Side-chain replacements in a minibinder against a DUF2528 family protein

The surface covered by this 85-residue minibinder was mostly loop, with exposed backbone groups and a number of acidic side chains. It belonged to a DUF2528 family protein from Flavobacteriaceae, and the sequence used may be just one domain. All structures and binding outcomes here were computed rather than measured, so they may be mistaken.

Target sequence: MAIKKYTIEYDNWECVIQFNTEKFTEALLNECLNFFVWQYDKKGDLYAEYAKKLAKQVLHLSMDYNKQGIINNFDEEGYPSLKGKDGVKLVSCDTWTFEDDFFTIINAE

Starting binder: GEITLDQKVKVAFRQRKDGSPYIIVIDNDKKERQDVADVIVYKDGSFTLVYKPGVKLSPDLEEYVRETASKGVRRMVRRAAERNQ

Backbone model:
């Protein structure tokens, strides 16, 4: 199957990342995984591990941007385009917000 | 005025303390946050949006709001079903 699609969840946030494995091949995937120093299951589904790596960066950008903004600003060294041109596509993502009312004082003096 | 979509305009699904769902639009450039619609959820999992008076959204932002509501409703219904387990 040429298409691998992953839904990645972090708390109440999720995104969907899709790979075309004919373009984003296992050889290229391994190059991308080895570009960074990070923890992942080297004996697991490597596309899924990389999807989690991408999702972390997507989550960071989702503080400021919607999906199109994330795609436009996904330009750090070592990351592919998320438009699908290179076989990696951001299909959807939630908004991440910092809500004032989620902060709680647990100790005051 | 009409709220339009650009890359720093975000849409979020929220629930009030009583559980009632609603949609906000966040404009990070203008530093504005606006409650734009209530979400009415039916037993079959479908929903309707009830926009606040005076809210005008560009067509692409309206679509984004609808997509956000759809995702939020699906998540909300799933969690309610889990609580009844």
């Amino acid at each position: 199957m040429a298409i691998k699609k992953y839904t990645i969840e972090y708390d109440n946030w999720e995104c969907v990342i899709q790979f075309n494995t004919e373009k984003f091949t296992e050889a290229l995937l391994n190059e991308c995984l080895n570009f960074f120093v990070w923890q992942y299951d080297k004996k697991g589904d490597l596309y899924a591990e990389y999807a989690k790596k991408l999702a972390k960066q997507v989550l960071h950008l989702s503080m400021d941007y919607n999906k199109q903004g994330i795609i436009n600003n996904f330009d750090e060294e070592g990351y592919p385009s998320l438009k699908g041109k290179d076989g990696v596509k951001l299909v959807s993502c939630d908004t991440w917000t910092f809500e004032d009312d989620f902060f709680t004082i647990i100790n005051a003096e | 005025g009409e709220i339009t979509l650009d890359q720093k305009v975000k849409v979020a699904f929220r629930q009030r303390k009583d559980g009632s769902p609603y949609i906000i639009v966040i404009d990070n450039d203008k530093k504005e946050r606006q409650d734009v619609a209530d979400v009415i959820v039916y037993k079959d999992g479908s929903f309707t949006l009830v926009y606040k008076p005076g809210v005008k959204l560009s067509p692409d932002l309206e679509e984004y709001v609808r997509e956000t509501a759809s995702k939020g409703v699906r998540r909300m219904v799933r969690r309610a079903a889990e609580r009844n387990q």

Each step made one or two replacements in the baseline, meaning the best-ranked binder up to that point.

Step 1 combined V11L and R75Y and was predicted to diminish binding. Binder V11, in the first strand, had made a backbone hydrogen bond to target T95, while R75, on the helix, had formed salt bridges with target E14 and D94. The variant could not be placed reliably on the target. Lost charge pairing or extra bulk in the strand could have been responsible.

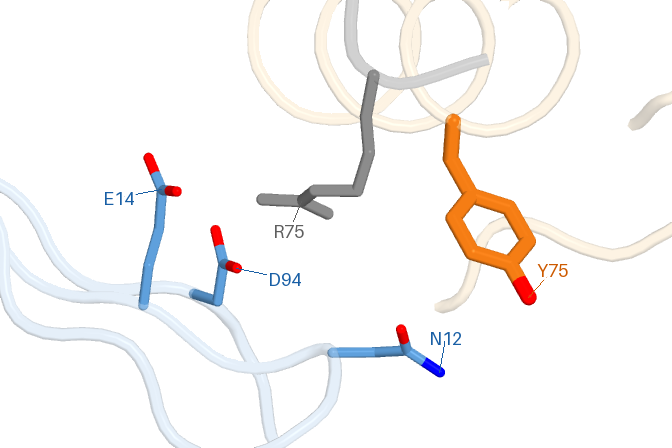
R75Y beside target N12, E14 and D94, with the old side chain gray, the new one orange and target residues blue. Here and below, any dashes link polar atoms that lie close in one sampled model; only those that persist from model to model count as bonds in the text.

With K8R and K10R in step 2, the design was far more likely to bind, by the model. Binder position 8 rested against target Y65 either way. R10 kept the lysine's hydrogen bonds to the backbone of target S62, M63 and W96 and extended its packing to D64 and N66. Arginine's broad, donor-rich tip may suit that cluster of backbone groups, although neither replacement was tested alone. Both entered the baseline.

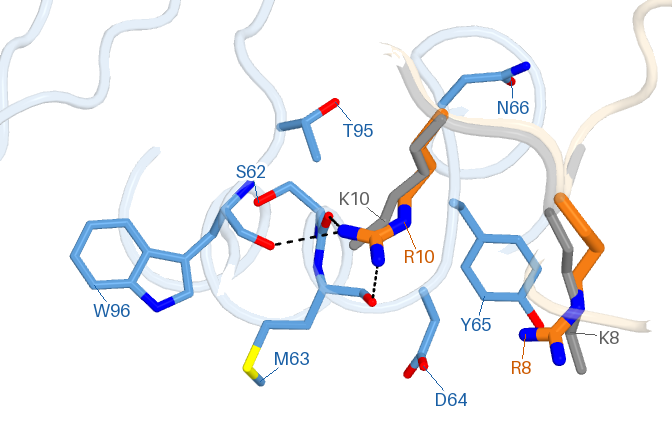
K10R and K8R near target S62 through N66, T95 and W96.

Step 3, D6L with R79D, was predicted to diminish binding sharply. Binder position 6 retained its backbone bond to target N66. R79 had paired with target E9 and hydrogen-bonded to N12 and the D11 backbone, whereas aspartate found no lasting partner. A negative charge may have been repelled by this acidic patch, though the leucine could also have contributed.

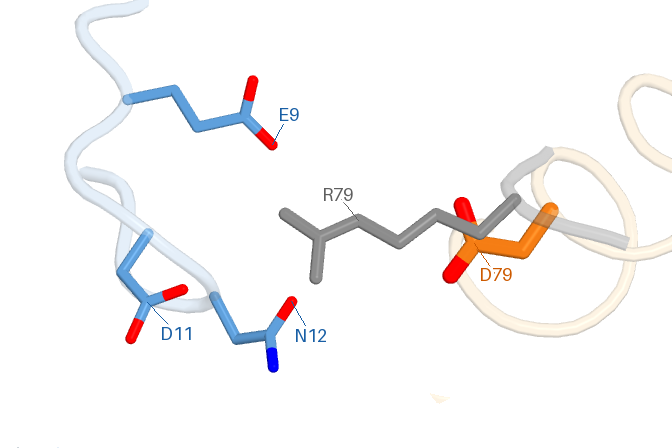
R79D with target E9, D11 and N12.

Q7D and R8Q, in step 4, left the design less likely to bind, by the model. Binder D7 preserved the hydrogen bonds to target N66 and N72 but no longer lay against Y65, which binder Q8 still touched. Together the replacements made the loop more negative, probably a poor match for an acidic target.

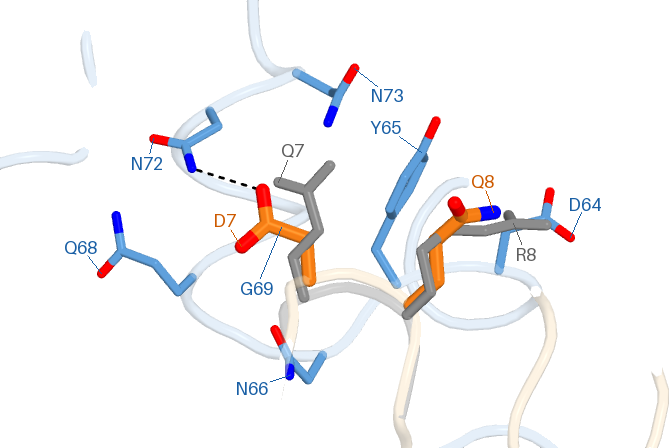
Q7D and R8Q among target residues including Y65, N66, G69 and N72.

In step 5, V9T plus R14Y was predicted to diminish binding. The backbone bond from binder position 9 to target N66 survived. Binder Y14 hydrogen-bonded to target T97 and leaned on E99 and F102, but gave up arginine's salt bridge to E99. That may have been a poor trade, although the threonine's share was unresolved.

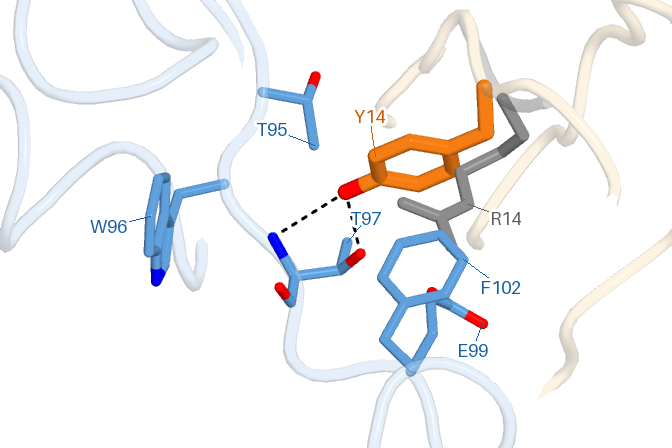
R14Y near target T97, E99 and F102.

V9K alone, step 6, left predicted binding about the same, and the baseline stayed. This binder position bonded to target N66 through its backbone, which presumably explained why such a different side chain was tolerated.

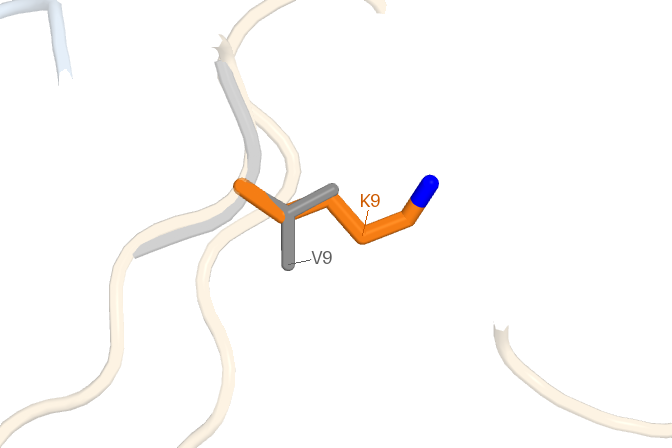
V9K, with no target residue near enough to draw.

Step 7 introduced N28F and made the design far less likely to bind, by the model. Binder N28, in a loop, had sat against target D64, and the variant yielded no dependable bound arrangement. A large nonpolar ring may have fitted badly at this polar edge.

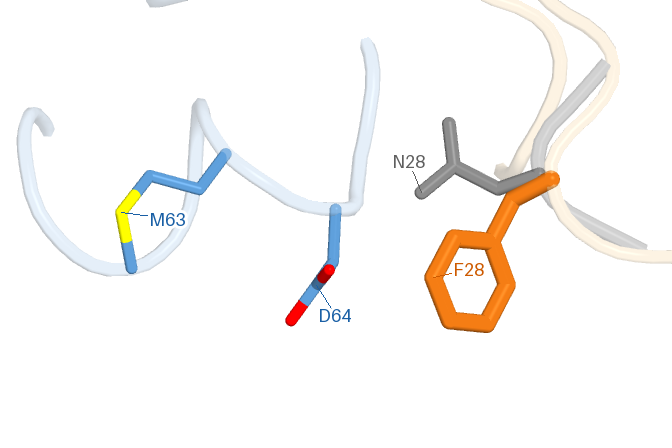
N28F next to target M63 and D64.

D6G and R14K came together in step 8, with essentially no change in predicted binding, and the pair was not adopted. Glycine maintained the backbone bond to target N66. Lysine kept the salt bridge to target E99 and added a hydrogen bond to T97, while binder R33 lost its own bridge to E99. These shifts may have balanced out.

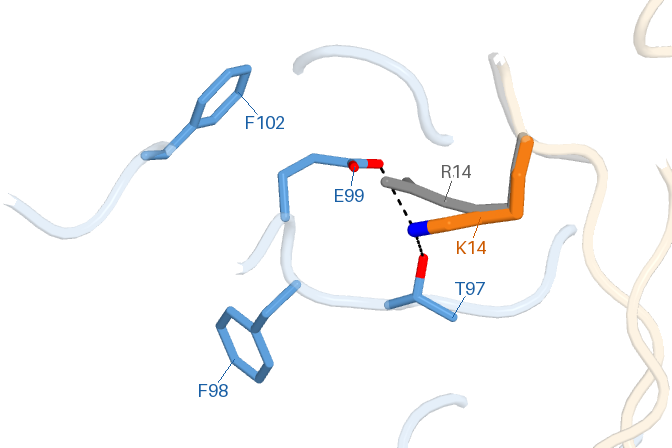
R14K with target T97, F98, E99 and F102.

Step 9, K71R, was predicted to boost binding. Like the lysine, this helix arginine bonded to the backbone of target C93 and paired with D94, but it also packed against target E14. Its larger charged tip plausibly covered more of the acidic surface. R71 joined the baseline.

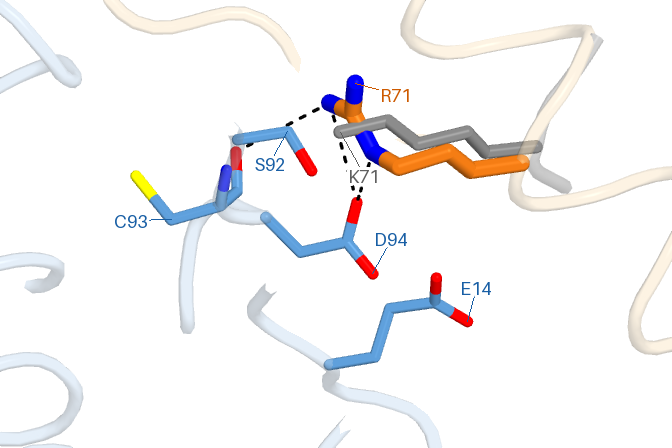
K71R facing target E14, S92, C93 and D94.

After R79P in step 10, the design was about as likely to bind, by the model, and R79 was retained. Proline gave up the contacts with target E9, D11 and N12, while binder R75 gained a hydrogen bond to N12. R79's contacts therefore looked dispensable, suggesting that step 3 had suffered from the added negative charge or from D6L.

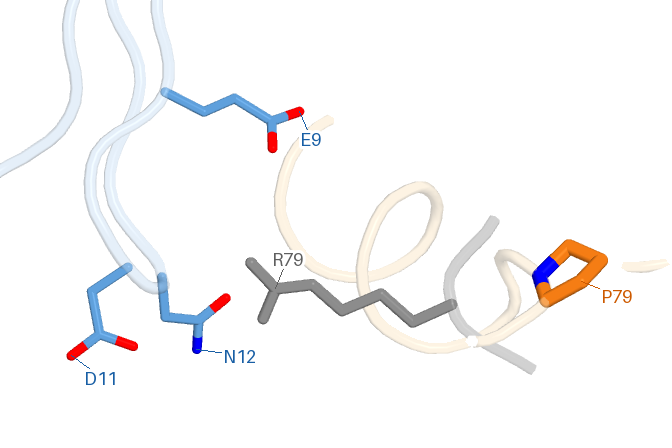
R79P beside target E9, D11 and N12.

Step 11 paired V11T with R71F and was predicted to diminish binding greatly. Threonine held the backbone bond to target T95. Phenylalanine lay against target E14, C93 and D94 but could supply neither arginine's hydrogen bond nor its salt bridge, and binder R75 lost its bridge to E14. Covering carboxylates with a nonpolar ring was probably costly, though V11T was not ruled out.

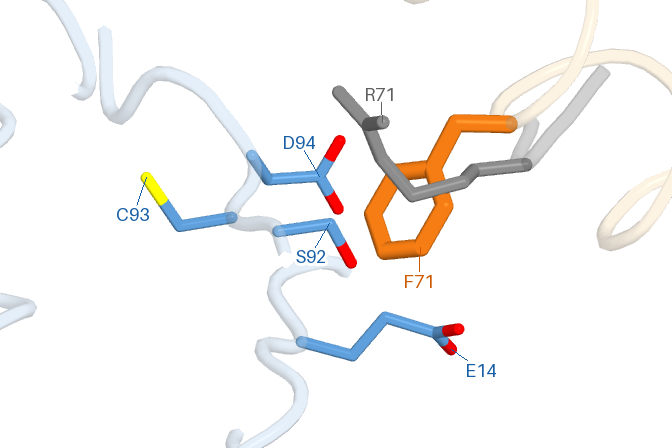
R71F with target E14, S92, C93 and D94.

By the model, N28G with R71L made binding less likely in step 12. Binder N28 had only grazed target M63 and D64, and neither new residue held a stable contact. Losing R71's links to target E14, C93 and D94 seemed the likelier cause, but glycine could also have loosened the binder loop.

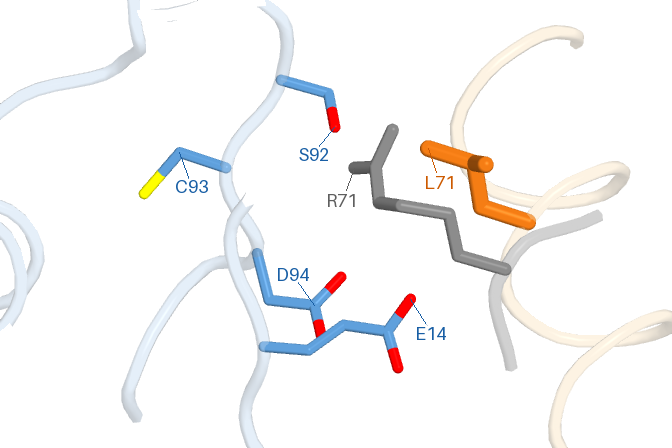
R71L near target E14, S92, C93 and D94.

Step 13 combined V11A and R14K and was predicted to boost binding. Alanine kept the backbone bond to target T95, and lysine again engaged target T97 and E99. Binder Y64 gained a hydrogen bond to target T95, and binder N28 gained one to the backbone of target M63. The pair containing R14K in step 8 had been neutral, so perhaps the smaller alanine let the strand settle, but the different backgrounds prevented assigning credit. Both replacements were carried forward.

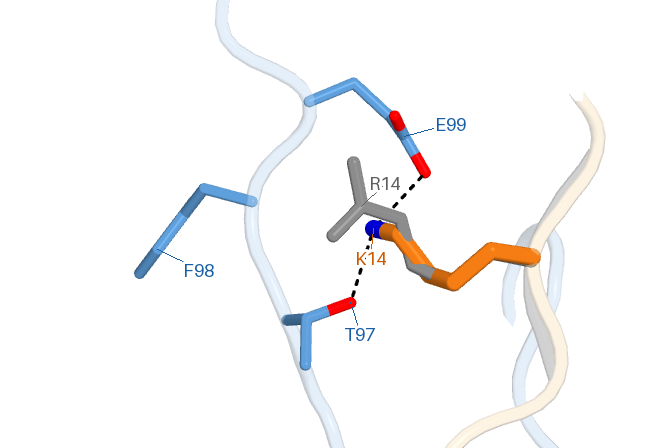
R14K alongside target T97, F98 and E99.

R74K in step 14 made no appreciable difference to predicted binding and was not kept. Binder R74's salt bridge to target E14 disappeared, perhaps at little cost because other arginines on the helix lay near the same glutamate.

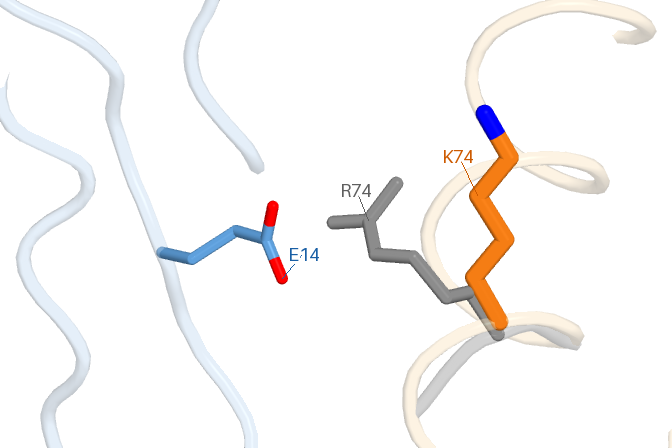
R74K and target E14.

With R8I and A11L, the step 15 design was much less likely to bind, by the model. Isoleucine still touched target Y65, and leucine retained the backbone bond to target T95. However, the bonds that binder Y64 and N28 had gained in step 13 vanished, with N28 switching to the backbone of target D64. Bulk at binder position 11 may have shifted the fit, consistent with step 1, although R8's charge was removed too.

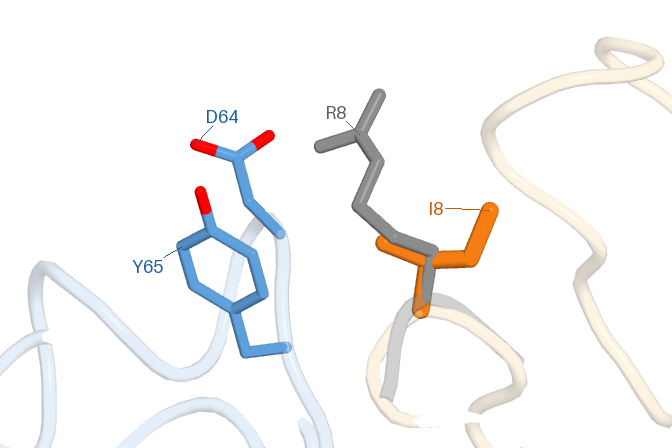
R8I beside target D64 and Y65.

Step 16, R8D with I26N, was predicted to diminish binding. Aspartate only brushed target D64, Y65 and N66, and binder position 26 lost its faint contact with target T97. Binder R10 also lost its bonds to the backbone of target S62 and W96. Repulsion from target D64 might have disturbed this region, or the polar replacement might have unsettled the binder's second strand.

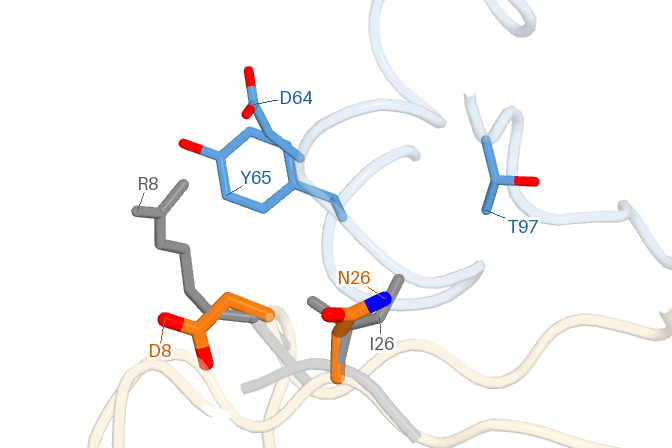
R8D and I26N with target D64, Y65 and T97.

Q7Y, in step 17, left the design about equally likely to bind, by the model, and was not adopted. Tyrosine preserved the hydrogen bonds to target N66 and N72 and the packing on G69, while exchanging contact with Y65 for Q68 and N72, apparently an even trade.

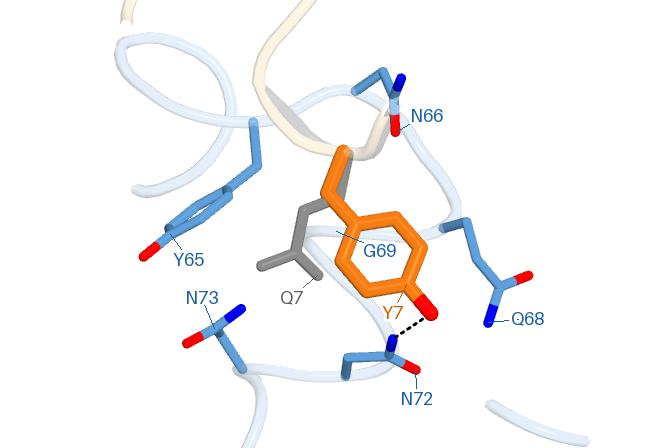
Q7Y among target residues including Y65, N66, Q68, G69 and N72.

The best-ranked variant overall was the step 13 design, carrying K8R, K10R, V11A, R14K and K71R. By the model, it was far more likely to bind than the starting binder, and its predicted interface was confident.

Final binder: GEITLDQRVRAAFKQRKDGSPYIIVIDNDKKERQDVADVIVYKDGSFTLVYKPGVKLSPDLEEYVRETASRGVRRMVRRAAERNQ

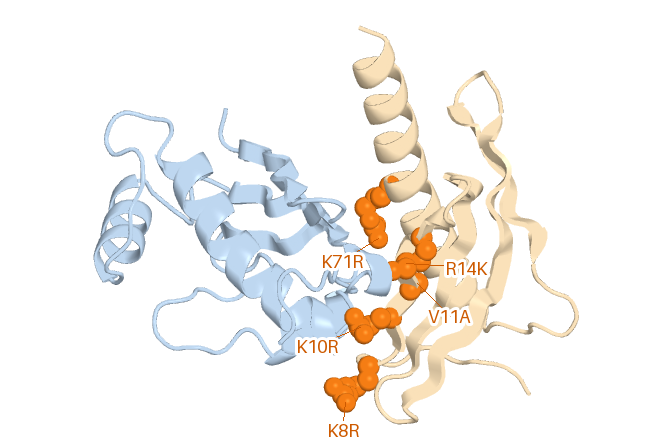
The whole final complex, with the target pale blue, the binder pale orange and side chains that differ from the start as orange spheres.

For this target, the predictions favored a binder loop and strand whose backbone, at positions 6, 7, 9 and 11, bonded to target N66 and T95, supported by binder Y64. Binder positions 6, 7 and 9 accepted some very different side chains. The preferred combination had arginine at 8 against target Y65, arginine at 10 reaching the backbone of target S62, M63 and W96, a small residue at 11, a positive one at 14 for target E99, and asparagine at 28 beside target M63 and D64.

On the binder helix, the predictions favored arginine at 71, and probably at 75, facing target E14 and D94, while the arginines at 74 and 79 were individually expendable. The changes to avoid were an aromatic ring at binder position 28 and, judging only from paired replacements, leucine at 11, uncharged residues at 14, 71 or 75, and aspartate at 7, 8 or 79.